The target was an ABM domain-containing protein from Pseudomonadota; such domains take their name from the antibiotic biosynthesis monooxygenases. The sequence used, which may be one domain of a longer protein, was: MYIVIFKATIKQLDATYSEMAQKLRNKALSQFNCVKFEACSENGFEIALSYWNSLEDIKQWQRDAEHLVAQRLGKEKWYQDFSVEICKVERAYSSQNGL

The site lay mostly on target helices, contributing Thr16, Met20, Lys59, Gln62, Arg63, Ala65, Glu66, Leu68, Val69, Gln71, Arg72, Leu73, Lys75, Glu76 and Lys77, with Asp14 and Asp64 in loops. It therefore paired a nonpolar strip (Met20, Leu68, Val69, Leu73) with many charged side chains, slightly more of them basic than acidic. The structures were models, and whether a swap strengthened, weakened or preserved binding was likewise computed, not measured.

The binder was a 94-residue helical miniprotein, and the starting sequence, the first template, was: SSLRELVERLPDEMTVEELEEMAKAIRTYLEVMSAELSEAEKRLFREAREMIERRYRERVRSGRDPDREFDPDRLSEDLFILIQAVREEARRQQ

Predicted structure:
Amino acid sequence: MYIVIFKATIKQLDATYSEMAQKLRNKALSQFNCVKFEACSENGFEIALSYWNSLEDIKQWQRDAEHLVAQRLGKEKWYQDFSVEICKVERAYSSQNGL
Amino acid sequence: SSLRELVERLPDEMTVEELEEMAKAIRTYLEVMSAELSEAEKRLFREAREMIERRYRERVRSGRDPDREFDPDRLSEDLFILIQAVREEARRQQ
């Protein structure tokens, strides 16, 4: 299990951002084998977490043209700054399945 | 002219997969930015896409492709350069 951690400081958002963000989330889940997608924002700071079973699936997602355009628009108009980290899950616990 | 030179040169180093994704990226940018783009910019983006699609079809037909991996970071930078070249050319035409 891998997690892609996206973090951004927001400069300016518009209706295009919301439409693309939702479209891309749905595309990752339905077409690129993304397992789960979670996001939150607070005080102009956004964190998005996407969960993947393989690095190859992440690589294919990074090649997607719509994803590339959204990243370009983010760099140009939406974000003051952003970062991406790709992490491997070493251990996981949950209250639902108990240990 | 600098846009035309860019669009003619840029595909030389792209793989067939990169050419395909660049054409899709230009189409997506046109669709998303349609309310903010001038008619000159829209026309120039369509022309650039058509030239890249032509180079894609030529590459598929010939079977000759650069021996390197798909590079999304380079593709993203090439898209930015293309966007700036279109904007500059559109200003010159106005």

In the starting model, binder helix 2 laid Thr28, Tyr29, Val32 and Met33 along the nonpolar strip, while Glu17 and Glu36 formed salt bridges with target Arg63 and Lys77. Binder helix 4 added Leu75, Ser76, Glu77, Leu79 and Phe80, mostly around target Arg72, and Phe70 in a loop packed against Arg63.

The first variant carried A25T and Y29E, both on binder helix 2. Ala25 had made only slight contact with target Ala65 and Val69, whereas Tyr29 had packed against Val69 and Leu73. The binder with both swaps was predicted to underperform the template by a wide margin, and the template was kept. The variant could not be placed reliably on the target, so its new contacts are unknown. A likely factor was the negative charge of Glu29 where an aromatic ring had met nonpolar side chains, though A25T was not tested apart from it.

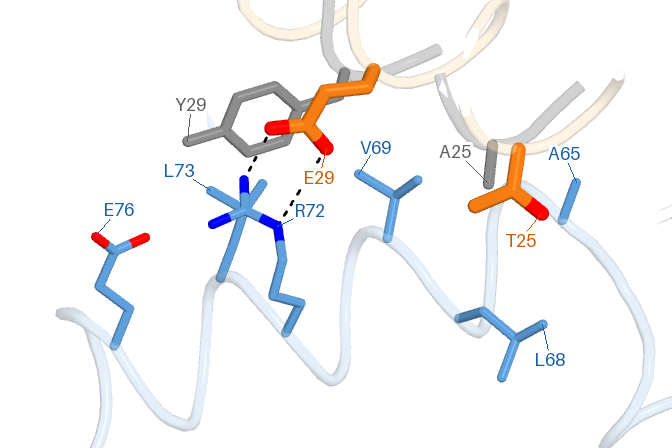
Close-up of Y29E and A25T near target Ala65, Leu68, Val69, Arg72, Leu73 and Glu76, with old side chains gray, new ones orange and target residues blue. Only one of the repeated predictions is pictured each time, with dashes for its possible hydrogen bonds; some don't hold up in repeat predictions, and the text doesn't count them.

The next variant paired Y29F with L75M. In the template, Tyr29 packed against target Val69 and Leu73, and Leu75, on binder helix 4, against Leu68. Should a binder carry these two swaps, its affinity for the target would be expected to hold steady; the template stayed as it was. Phe29 and Met75 kept the same partners, and binder Glu17 additionally packed against Arg63. Both swaps preserved nonpolar bulk, which probably explains the small effect.

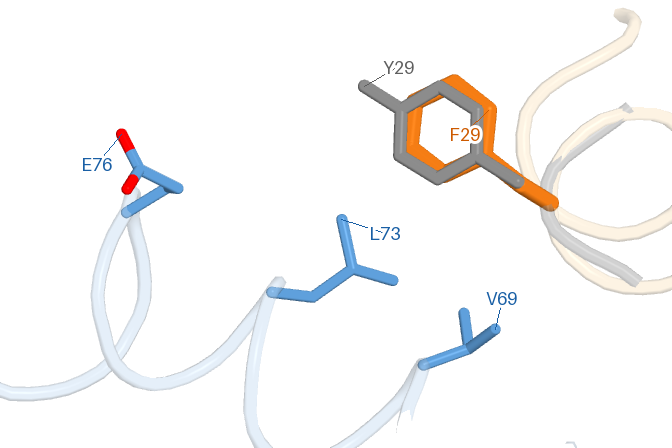
Close-up of Y29F near target Val69, Leu73 and Glu76.

F70Y and L79Y were then combined. Phe70, in a binder loop, had packed against target Arg63, and Leu79, on helix 4, against Val69 and Arg72. Engineered into the template, the pair was predicted to loosen binding severely, and neither swap was retained. No dependable placement emerged from which to read new contacts. Tyrosine is larger and more polar than leucine, so position 79 may have been poorly suited to it, but the separate contributions could not be resolved.

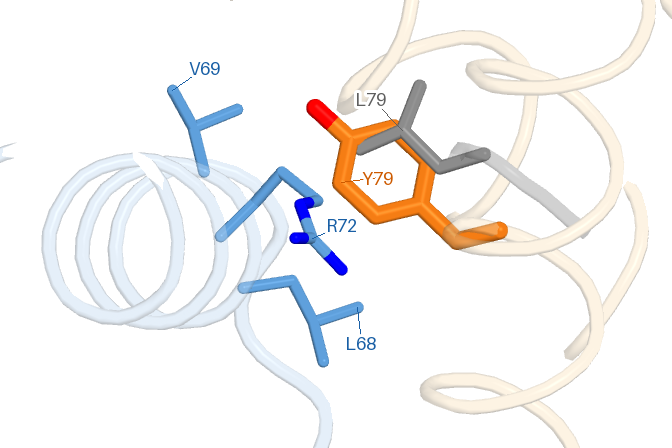
Close-up of L79Y near target Leu68, Val69 and Arg72.

The following variant joined E21R to F80A. Glu21, on binder helix 2, had hydrogen-bonded to the backbone of target Ala65, and Phe80, on helix 4, had packed against Arg72. The effect of the two swaps on predicted binding, judged against the template, was an improvement, and both were carried forward. Arg21 now hydrogen-bonded to the backbone of Arg63, Ala80 still packed against Arg72, and binder Ile83 joined it there. The smaller side chain at position 80 may have favored the Ile83 contact; how the gain divided between the swaps is unknown.

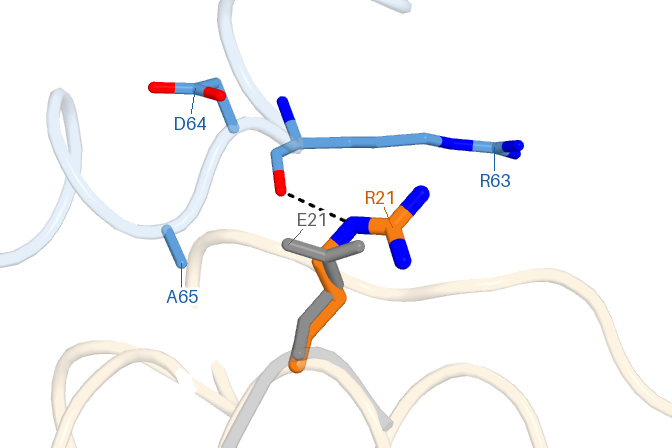
Close-up of E21R near target Arg63, Asp64 and Ala65.

R21M, I83K and R87K were introduced together into this new template. Arg21 had hydrogen-bonded to the backbone of target Arg63, Ile83 had packed against Arg72, and Arg87 had formed a salt bridge with Glu76. This variant was predicted to show weaker binding than the template, which was left unchanged. Met21 packed against Arg63, Asp64 and Ala65, Lys83 took up a salt bridge with Glu76, Lys87 had no steady contact, and binder Glu77 paired with Arg72. Methionine cannot make the side-chain hydrogen bond that Arg21 had made, a plausible part of the loss.

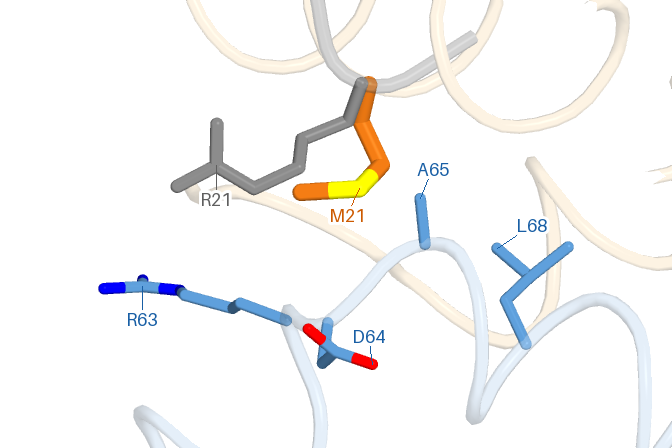
Close-up of R21M near target Arg63, Asp64, Ala65 and Leu68.

Two arginines came next, A25R and M33R, both on binder helix 2. Ala25 lightly touched target Ala65 and Val69, and Met33 packed against Leu73. The binder with these swaps was predicted to fall far short of the template, which stood. Its position on the target was too uncertain to assign contacts. Arg33 would have put a positive charge where a nonpolar side chain had met Leu73, with basic Lys77 also in the site; this probably counted against it, although A25R may have contributed.

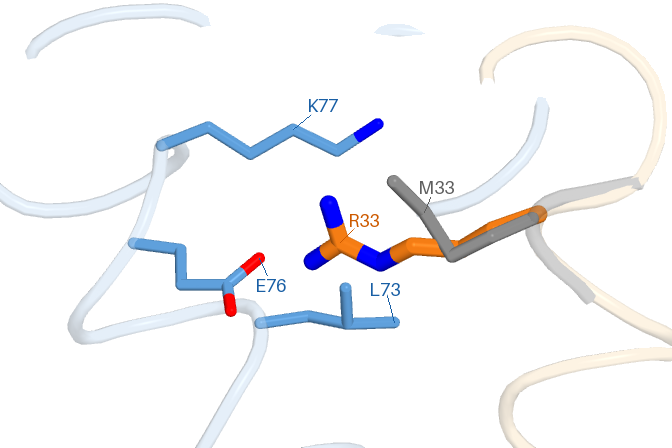
Close-up of M33R, laid onto the earlier design's pose, near target Leu73, Glu76 and Lys77.

P11A and S76D followed. Pro11, on binder helix 1, had no steady target contact, while Ser76, on helix 4, only grazed Leu68, Arg72 and Lys75. Should a binder carry both swaps, its affinity for the target would be expected to rise, and they entered the template. Asp76 formed salt bridges with Arg72 and Lys75, while Ala11 remained without a steady contact. The new negative charge beside two basic residues was the likelier source of the gain, but P11A was never separated from it.

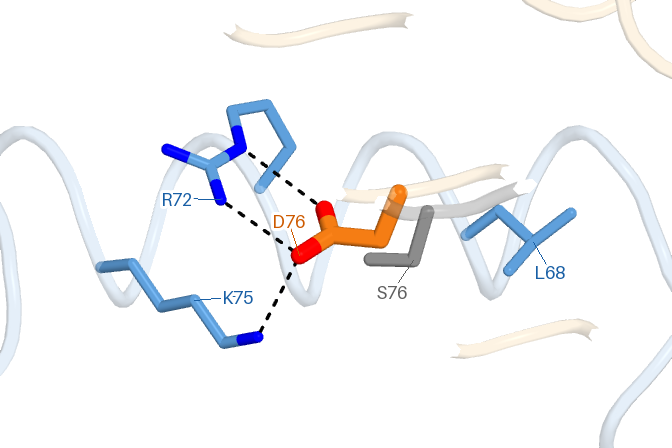
Close-up of S76D near target Leu68, Arg72 and Lys75.

Y29K, V32W and A80Q were then tried at once. Tyr29 packed against target Val69 and Leu73 and hydrogen-bonded to Glu76; Val32 packed against Met20, and Ala80 against Arg72. Engineered into the template, the three swaps were predicted to weaken binding drastically, and none was kept. The model gave no trustworthy arrangement of the new side chains. Replacing the Tyr29 ring with a charged chain, and Val32 with a much larger one, may each have disturbed the nonpolar contacts.

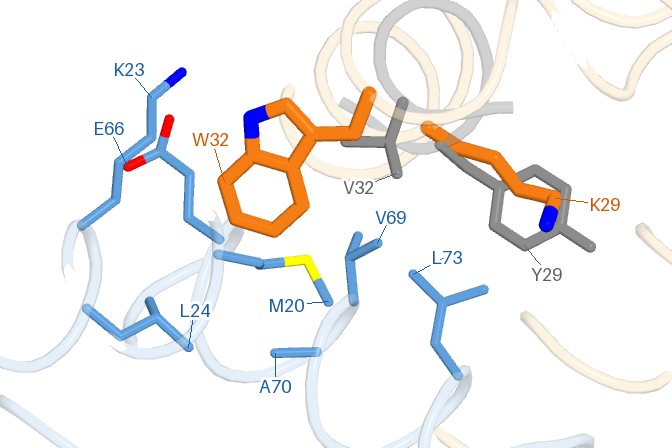
Close-up of V32W and Y29K near target Met20, Lys23, Leu24, Glu66, Val69, Ala70 and Leu73.

K24N, E36N and E69G made up the next variant. On binder helix 2, Lys24 slightly touched target Ala65, and Glu36 formed a salt bridge with Lys77 despite lying near the like-charged Asp14. Glu69, in a loop, made slight contact with Lys59. The effect on predicted binding, judged against the template, was a reduction, and the template was retained. Asn24 kept its light touch, but Asn36 and Gly69 had no steady contact. Neutral Asn36 could not replace the salt bridge to Lys77, a probable contributor among the three.

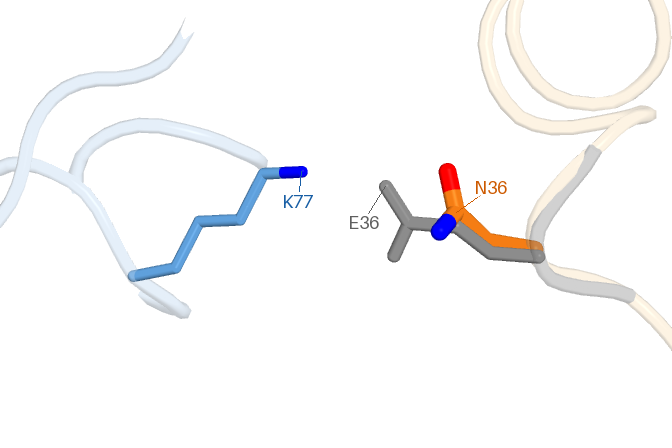
Close-up of E36N near target Lys77.

L79K and R87Y both fell on binder helix 4. Leu79 packed against target Arg72, and Arg87 held a salt bridge with Glu76. This variant was predicted to show far weaker binding than the template, so neither swap was adopted. Its new contacts could not be read with confidence. Lys79 would have brought a positive charge toward Arg72, and Tyr87 lacked the charge that had paired with Glu76; either could have been harmful.

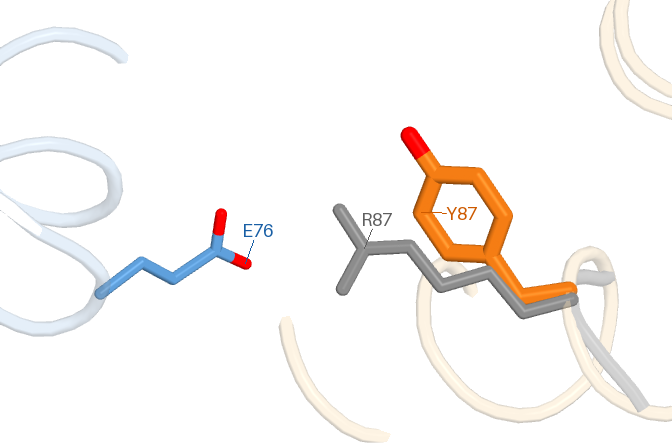
Close-up of R87Y, laid onto the earlier design's pose, near target Glu76.

The next variant carried E69Q and D76E. Glu69 made slight contact with target Lys59, and Asp76 formed salt bridges with Arg72 and Lys75. The binder with these swaps was predicted to match the template, which was left in place. Gln69 had no steady contact. Glu76 kept the salt bridge with Lys75, packed against Gln71, Arg72 and Lys75, and hydrogen-bonded to Gln71. Retaining the negative charge at position 76 probably helped preserve binding.

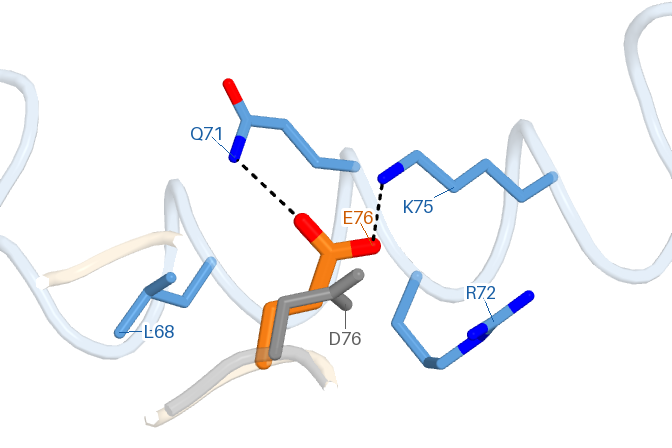
Close-up of D76E near target Leu68, Gln71, Arg72 and Lys75.

R27D and P72A were paired next. Arg27, on binder helix 2, had no steady target contact, and Pro72, on helix 4, only brushed Gln62 and Leu68. Should a binder carry them, its affinity would be expected to stay about level; the template did not change. Asp27 still lacked a steady contact and Ala72 touched the same two residues lightly, while Arg21 also packed against Arg63 and Ala65. With so little contact at either edited position, a small effect was unsurprising.

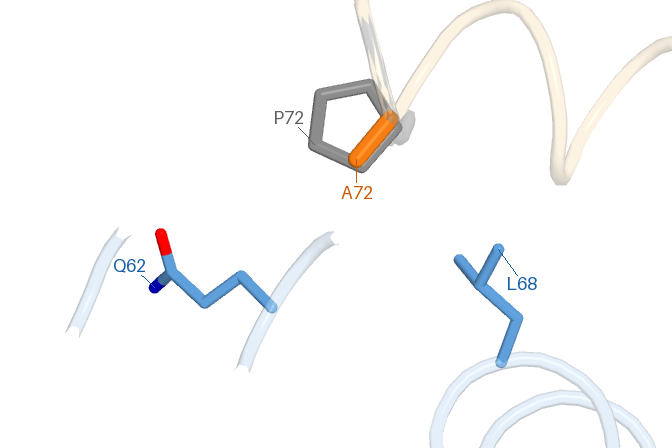
Close-up of P72A near target Gln62 and Leu68.

R21F, T28Y and D76S were then combined. Arg21 hydrogen-bonded to the backbone of target Arg63, Thr28 packed against Glu66 and Val69, and Asp76 formed salt bridges with Arg72 and Lys75. Engineered into the template, the set was predicted to loosen binding greatly, and it was set aside. Phe21 packed against Arg63, Ala65 and Leu68, and Tyr28 kept both partners of Thr28. Ser76 packed against Leu68 and hydrogen-bonded to Arg72 through both side chain and backbone. Losing the charge of Asp76 probably hurt, but the contacts did not account for so large a drop.

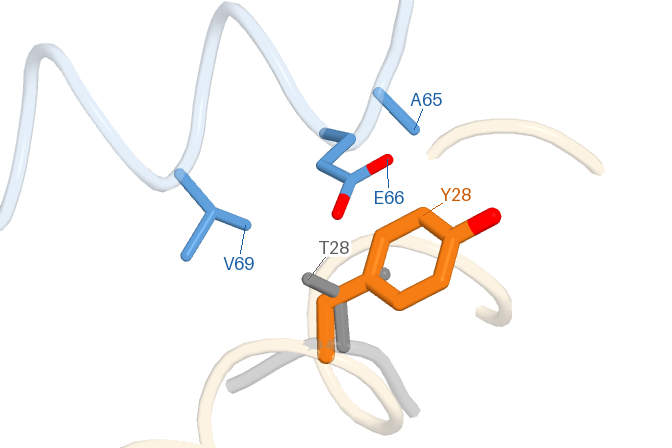
Close-up of T28Y near target Ala65, Glu66 and Val69.

T28M and M33Y came together on binder helix 2. Thr28 packed against target Glu66 and Val69, and Met33 against Leu73. The effect on predicted binding, relative to the template, was a reduction, and the template was unchanged. Met28 packed against Ala65 and Glu66 but no longer Val69; Tyr33 kept Leu73 and added Lys77, and Arg21 also packed against Ala65. The lost Val69 contact may have mattered, though the contacts as a whole did not clearly explain the result.

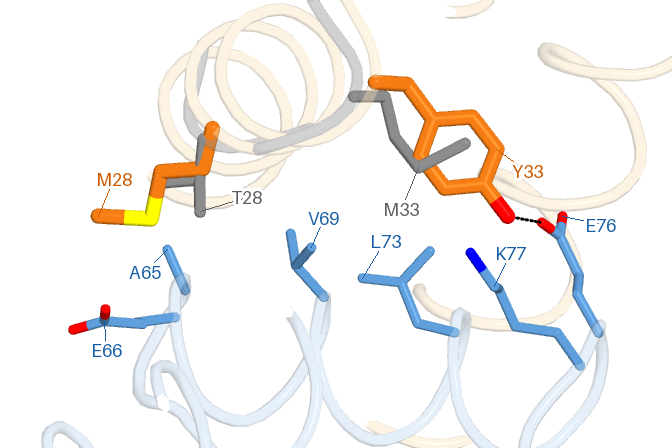
Close-up of T28M and M33Y near target Ala65, Glu66, Val69, Leu73, Glu76 and Lys77.

T28I, A80G and Q93L formed the following variant. Thr28 packed against target Glu66 and Val69, Ala80 packed against Arg72, and Gln93, near the end of binder helix 4, had no steady contact. This variant was predicted to show stronger binding than the template, and all three swaps were carried forward. Ile28 packed against Ala65, Glu66 and Val69; Gly80 barely met Arg72, and Leu93 still had no steady contact. Elsewhere, Arg21 packed against Ala65, the backbone of Asp76 hydrogen-bonded to Arg72, and Ile83 packed against Glu76. The added nonpolar surface of Ile28 was a plausible contributor, but the three swaps were not separated.

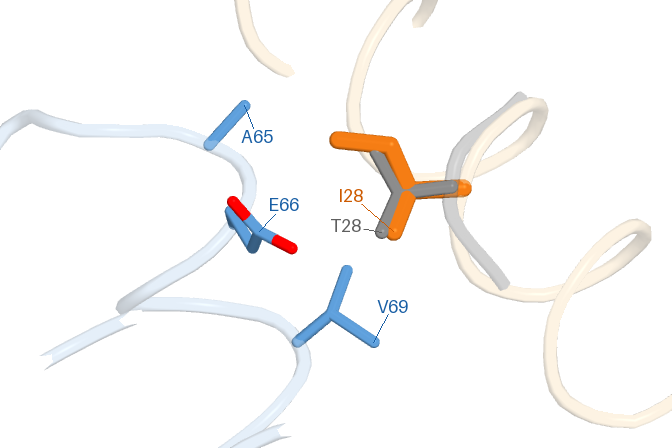
Close-up of T28I near target Ala65, Glu66 and Val69.

R21Q and F45L were introduced into that template. Arg21 hydrogen-bonded to the backbone of target Arg63 and packed against Ala65, while Phe45, on binder helix 3, had no steady target contact. The binder with both swaps was predicted to perform on par with the template, which therefore stood. Gln21 hydrogen-bonded to the backbone of Ala65, and Leu45 remained without a steady contact. Binder Leu75 gained packing against Leu68, while Ile83 lost its contact with Glu76. Glutamine, like arginine, is polar enough to hydrogen-bond to backbone, which may explain the balance.

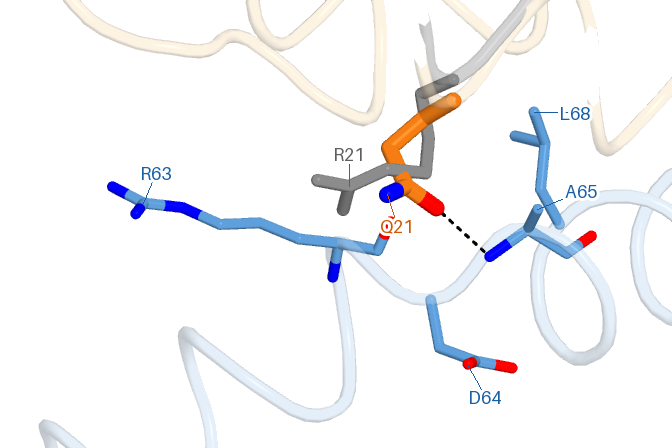
Close-up of R21Q near target Arg63, Asp64, Ala65 and Leu68.

The best design overall was thus the template containing P11A, E21R, T28I, S76D, F80G and Q93L, predicted to bind far better than the starting design: SSLRELVERLADEMTVEELERMAKAIRIYLEVMSAELSEAEKRLFREAREMIERRYRERVRSGRDPDREFDPDRLDEDLGILIQAVREEARRLQ

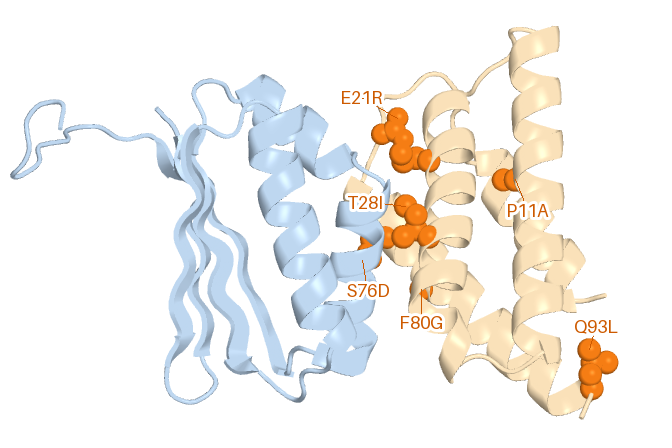
The whole final complex, with the target pale blue, the binder pale orange and the side chains that differ from the start shown as orange spheres.

Taken together, the predictions favored a binder that laid a nonpolar ridge on the target's helical strip and ringed it with matched charges. Along binder helix 2, position 29 wanted an aromatic ring against Val69 and Leu73: Tyr and Phe looked about equivalent, whereas variants with Glu or Lys were predicted to fail badly. Ile suited position 28, Val position 32 and Met position 33, while larger or charged replacements there appeared only in variants predicted to be weaker. Position 25 was best left as small Ala, though its swaps were always paired with others. At position 21, Arg or Gln, able to hydrogen-bond to target backbone, looked preferable to Met or Phe.

On binder helix 4, position 76 wanted an acid facing Arg72 and Lys75, with Asp and Glu about equal. Leu was favored at position 79, a small residue at position 80, Ile at position 83 and Arg at position 87 opposite Glu76. Glu36 opposite Lys77 also seemed worth keeping, as did the untested Glu17 opposite Arg63. The main things to avoid were charges placed on the nonpolar strip, positive charge near Arg72, and the loss of acids that pair with the basic residues. Because most swaps were tested in company, these preferences remain provisional, and those for positions 25, 32, 79 and 80 especially so.